The target is an IrrE N-terminal-like domain-containing protein from Pseudomonadota: MAVIKRRLSKTNLSHLTSGGHRLAADKLLEAAKNQGIQTVPLDVERLAGSFGVKVKVVPMKDEVSGHLSLNDGQWEIAVNALHHPKRQRFTLAHELGHYVLHRWQCQKFEDTKLFRNNETNPMEAEANRYAADLLMPEPEFRNYINTVSKNINDIADYFDVSAYAVRVRAKNLGFSGHGL

The starting design is a 67-residue minibinder: SEEWDEIRESFLRKIRRYLRRHGLERYERRVEERAHDLRFLIKLRWAYGDDDDPEELRRFLERTFGR

The site centres on two stretches of the target. One is a loop that runs from nonpolar P59 and M60 into charged K61, D62 and E63. The other leads from N80 on a strand, through a loop carrying L82, H83 and H84, into a helix with P85 and R87. The binder faces them with its first and third helices.

All structures are computed, and changes in binding are judged from predicted interfaces rather than by experiment. Each variant is compared with its parent, the best design up to that point.

## Variant 1: R45Y+G49L

On binder helix 3, R45 hydrogen-bonds to the backbone of target L82 and lies against L82, H83 and H84. Binder loop residue G49 just grazes target H84. The variant underperforms in silico and is dropped. It has no reliable placement on the target, and the effects of the two substitutions cannot be separated.

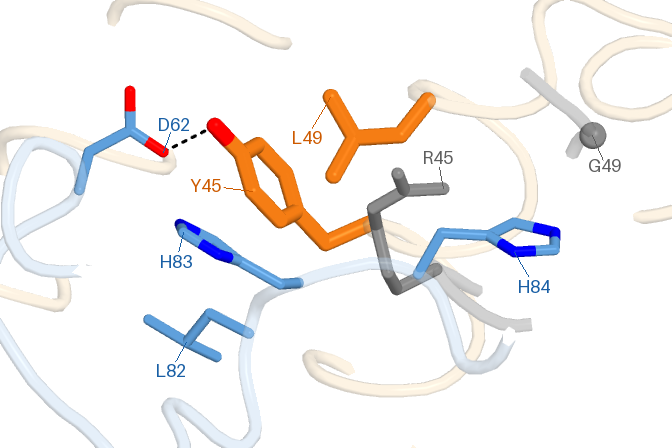
R45Y+G49L beside target D62, L82, H83 and H84, with old side chains in gray, new ones in orange and target residues in blue. The close-ups each come from a single predicted structure, whose polar contacts are dashed; the discussion ignores those that don't recur across predictions.

## Variant 2: I7L+S10E+L38P

On binder helix 1, I7 rests on target P59, M60 and K61, and S10 hydrogen-bonds to the target's D62 backbone. L38, on binder helix 3, touches target P59. Predicted binding is about the same, so the parent stays.

L7 keeps the isoleucine's contacts, E10 sits near the like-charged target E63, and P38 makes no lasting contact. The binder shifts: its E6 and F11 let go of target K61 and L82, while its R45 pairs with target D62 and its W46 hydrogen-bonds to the target backbone. These gains and losses may cancel.

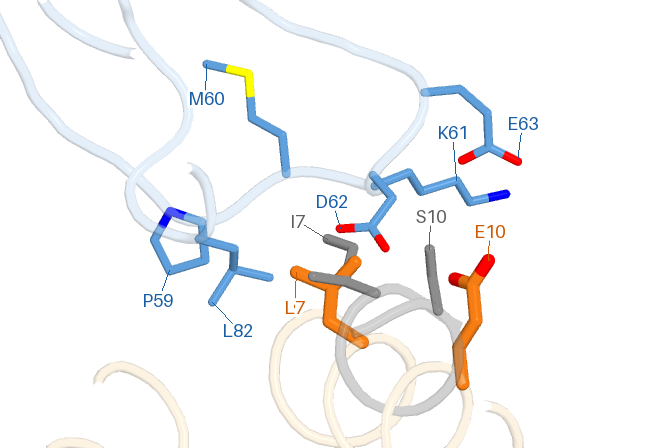
I7L+S10E beside target P59 through E63 and L82.

## Variant 3: D5R+K14R+G49H

On binder helix 1, D5 has no steady partner, while K14 forms a salt bridge with target D62 close to the positive target R87. Binder G49 only brushes target H84. This combination outperforms the starting design in silico and becomes the parent.

R14 keeps the bridge and also lies against D62, H49 rests on H84, and R5 stays free. Binder R45 gains a bridge to D62 but approaches R87 and loses its L82 hydrogen bond and H84 contact. Closer engagement of D62 and H84 plausibly helps, though no single substitution can be credited.

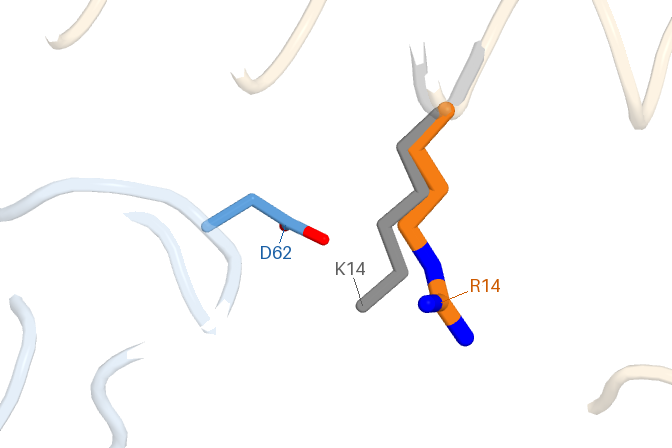
K14R at target D62, with the old binder laid onto the new pose.

## Variant 4: H36R

H36 lies in a binder loop with no steady target contact. Arginine here is predicted to weaken binding and is not kept. The model finds no dependable bound arrangement, and the parent's contacts do not explain why.

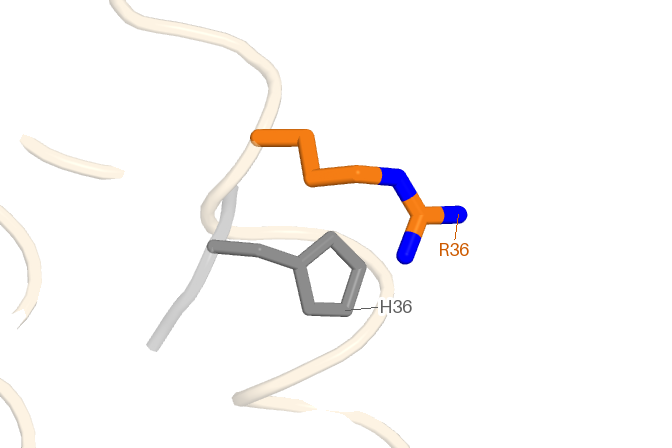
H36R, with no target residue close enough to draw.

## Variant 5: E6A+I7L

Binder E6 lies against target K61 and forms a salt bridge with it, while binder I7 contacts target M60 and K61. The pair underperforms by a wide margin in silico and is discarded. Its position on the target is uncertain. Alanine cannot pair with lysine, which is a likely cost, but I7L may contribute despite being tolerated in variant 2's combination.

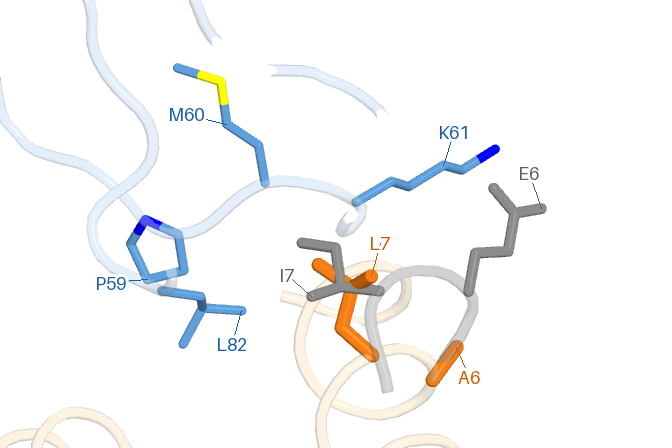
E6A+I7L near target P59, M60, K61 and L82.

## Variant 6: S10R

Binder S10 touches target K61 and hydrogen-bonds to the backbone of target D62. The substitution is predicted to weaken binding, so serine stays. No convincing complex emerges; a long, positive side chain may fit poorly so close to K61.

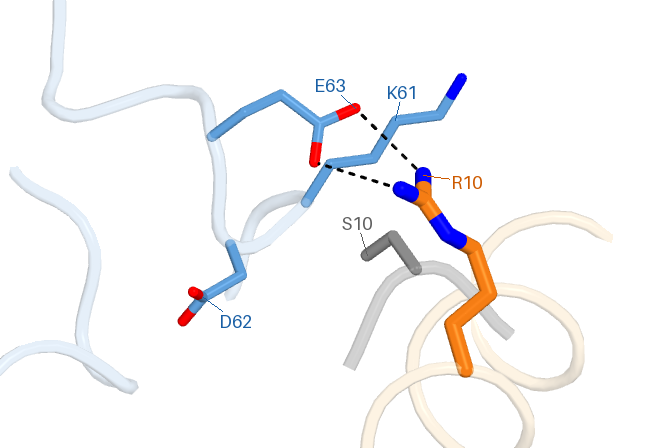
S10R beside target K61, D62 and E63.

## Variant 7: I42V+R45Y

On binder helix 3, I42 makes only glancing contact with target L82. Binder R45 bridges to target D62 and rests on L82, near target R87. The variant underperforms in silico and is set aside. Its contacts cannot be read with confidence. Tyrosine lacks the charge for the bridge, and the shorter valine may add to the loss.

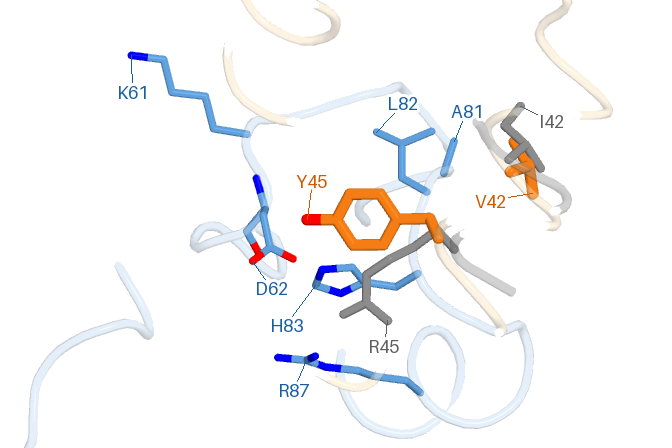
I42V+R45Y among target K61, D62, A81, L82, H83 and R87.

## Variant 8: I7R+R45M

Binder I7 sits on target M60 and K61, and binder R45 engages target D62 and L82. Replacing both is predicted to weaken binding greatly, and the parent stands. No trustworthy pose results. Adding positive charge beside K61 and removing it beside D62 could each be costly.

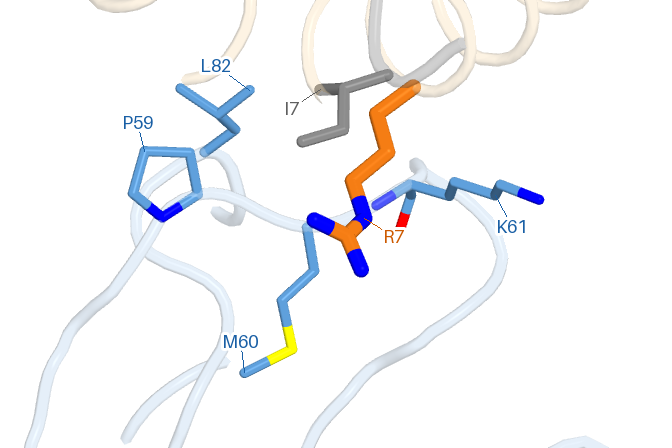
I7R near target P59, M60, K61 and L82, with the variant laid onto the earlier design's pose.

## Variant 9: R45Y

Binder R45, with its salt bridge to target D62 and contact with target L82, now changes alone. Tyrosine underperforms in silico, so arginine is retained. Although the pose is unresolved, the loss belongs to this substitution. It suggests that pairing with D62 is worth more than any repulsion from target R87.

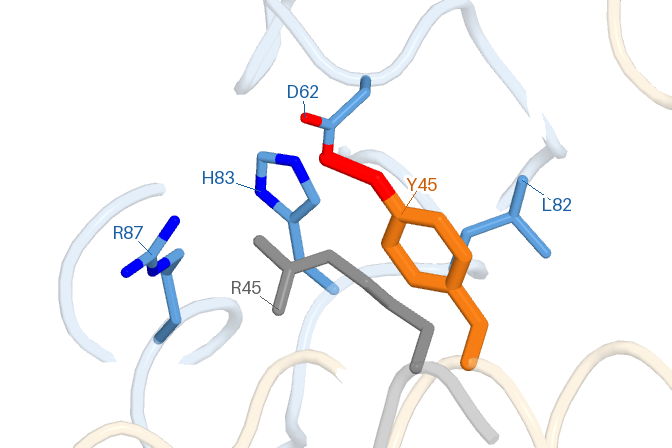
R45Y beside target D62, L82, H83 and R87.

## Variant 10: F11Y+Y48M

F11, on binder helix 1, lies against target D62, while Y48 on helix 3 has no steady target contact. The variant far outperforms its parent in silico, and both substitutions are carried forward.

Y11 hydrogen-bonds to target N80 and to the backbone of target M60 and D62, nestling among M60, K61, D62 and L82. M48 remains out of contact. Binder L41 and W46 gain contact with L82, while binder S10 loses its hold on K61 and D62. The added hydroxyl probably helps by linking both stretches of the site, although a contribution from Y48M cannot be excluded.

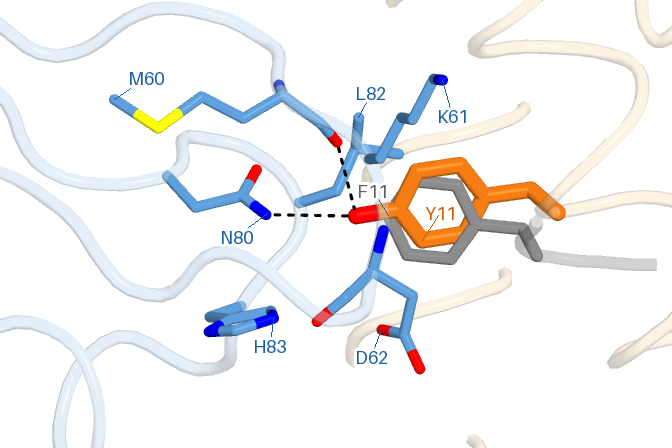
F11Y among target M60, K61, D62, N80, L82 and H83.

## Variant 11: W46V

W46, on binder helix 3, covers target L82 through P85 and hydrogen-bonds to the backbone of target A81 and H83. Valine is predicted to weaken binding sharply and is rejected. V46 makes no lasting contact, and binder L38 and L41 lose target P59 and L82. Valine seems too small to span this surface, and it has no counterpart to the indole NH.

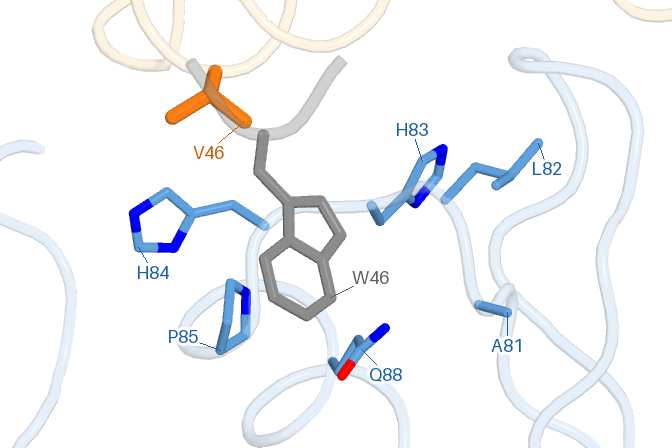
W46V beside target A81 through P85 and Q88.

## Variant 12: I42M

Binder I42 now rests on target L82. Methionine performs about equally in silico, leaving the parent unchanged. M42 touches the same leucine while other contacts trade places, suggesting that either nonpolar side chain can serve.

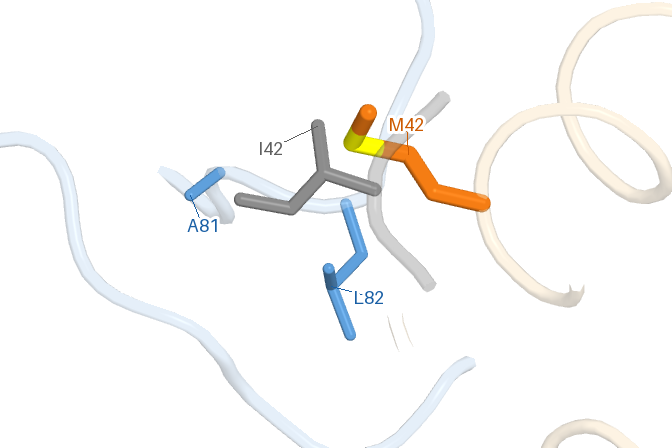
I42M next to target A81 and L82.

## Variant 13: I7F

In this parent, binder I7 contacts target M60. Phenylalanine underperforms in silico and is not adopted. F7 reaches target P59, M60 and L82, but binder Y11 loses its hydrogen bond to target N80. The larger ring may disturb the neighbouring tyrosine, costing more than the wider contact returns.

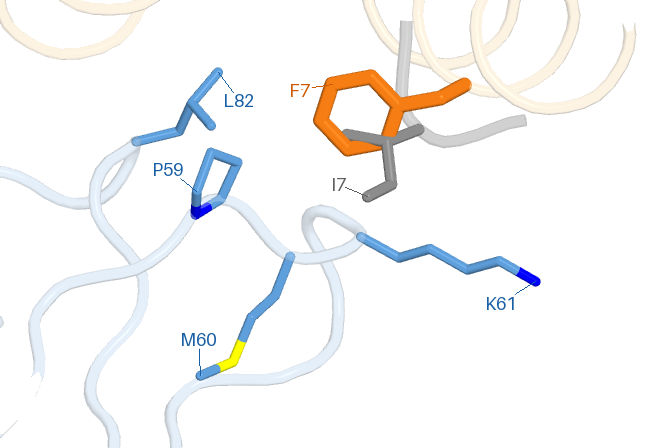
I7F beside target P59, M60, K61 and L82.

## Variant 14: I7L+R14K+W46R

Binder I7 touches target M60, binder R14 bridges to target D62, and binder W46 engages target A81 through P85. Together the substitutions are predicted to weaken binding severely, and none is kept.

L7 contacts target P59 through K61, and K14 preserves the bridge. R46 retains only P85, while binder L41 and I42 lose target L82. Losing tryptophan is the likeliest cause, in line with W46V, though this variant does not isolate it.

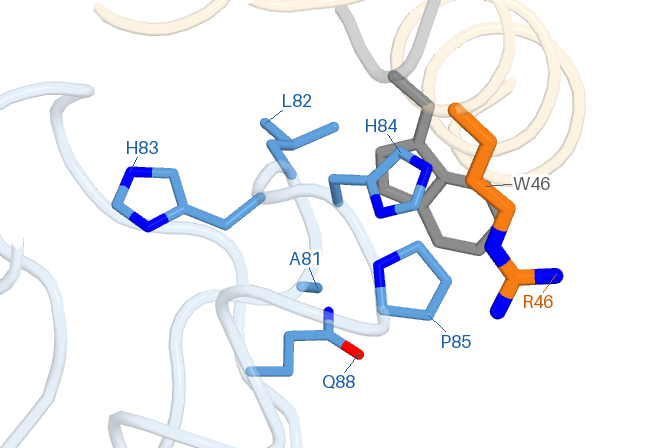
W46R beside target A81 through P85 and Q88.

## Variant 15: Y11K

Binder Y11 fits between the target's M60 to D62 segment and L82, hydrogen-bonding to that segment's backbone and to target N80. Lysine heavily underperforms in silico, so tyrosine remains. The binder can no longer be placed reliably. A flexible, charged chain presumably cannot replace a ring that both fills the space and positions a hydroxyl.

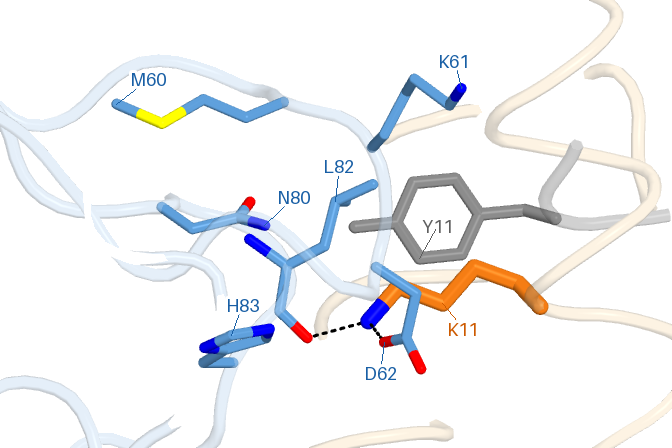
Y11K among target M60, K61, D62, N80, L82 and H83.

## Variant 16: D52E

D52 sits in a binder loop without a steady target partner. Glutamate is predicted to strengthen binding and is carried forward. E52 makes no steady contact either. Binder S10 regains target K61 and the D62 backbone, while binder Y11 adds target H83 and gives up its D62 hydrogen bond. Binder L38 and L41 lose target P59 and L82. The effect appears indirect, and these mixed changes do not clearly explain it.

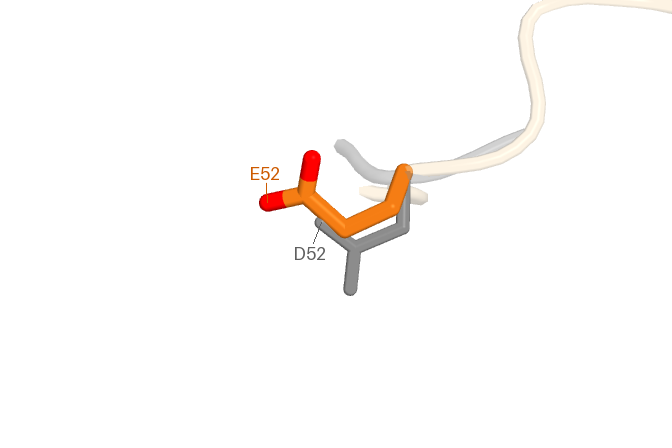
D52E, with the old binder laid onto the new pose and no target residue near enough to draw.

## The resulting design

Variant 16 is the best overall. It carries D5R+F11Y+K14R+Y48M+G49H+D52E and far outperforms the starting design in silico, with a confidently predicted interface.

Its sequence is: SEEWREIRESYLRRIRRYLRRHGLERYERRVEERAHDLRFLIKLRWAMHDDEDPEELRRFLERTFGR

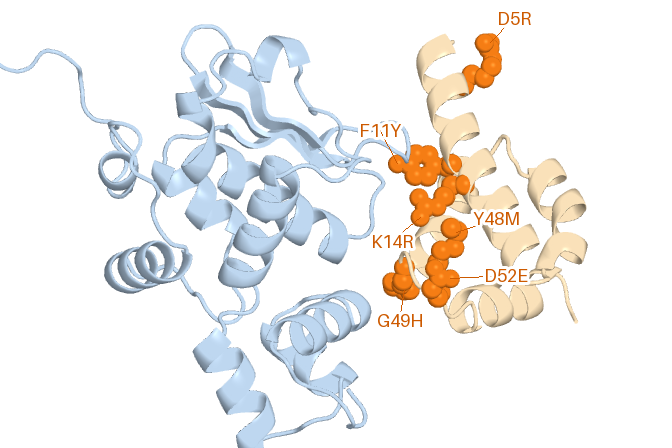
The whole final complex, with the target in pale blue, the binder in pale orange and side chains that differ from the start as orange spheres.

## What this target wants

The predictions favor two aromatic anchors on the binder. Tyrosine at position 11 links the target's M60 backbone to N80 while lying against L82. Tryptophan at 46 covers target H83 through P85 and, in the final model, hydrogen-bonds to the L82 backbone.

Around these anchors, the modelled interface pairs opposite charges: binder R14 and R45 with target D62, binder E6 with target K61, binder R13 with target E63, and binder D51 with target R167. Of these binder residues, only R45 is tested alone. The predictions also favor a moderately sized aliphatic residue at binder position 7, serine over arginine at 10, and either isoleucine or methionine at 42 against target L82. Binder H49 adds contact with target H84, though its separate value is unknown.

They argue against lysine at binder position 11, valine or arginine at 46, tyrosine at 45 and phenylalanine at 7. Binder loop positions without target contacts also need care, since predicted binding favors histidine over arginine at 36 and glutamate over aspartate at 52.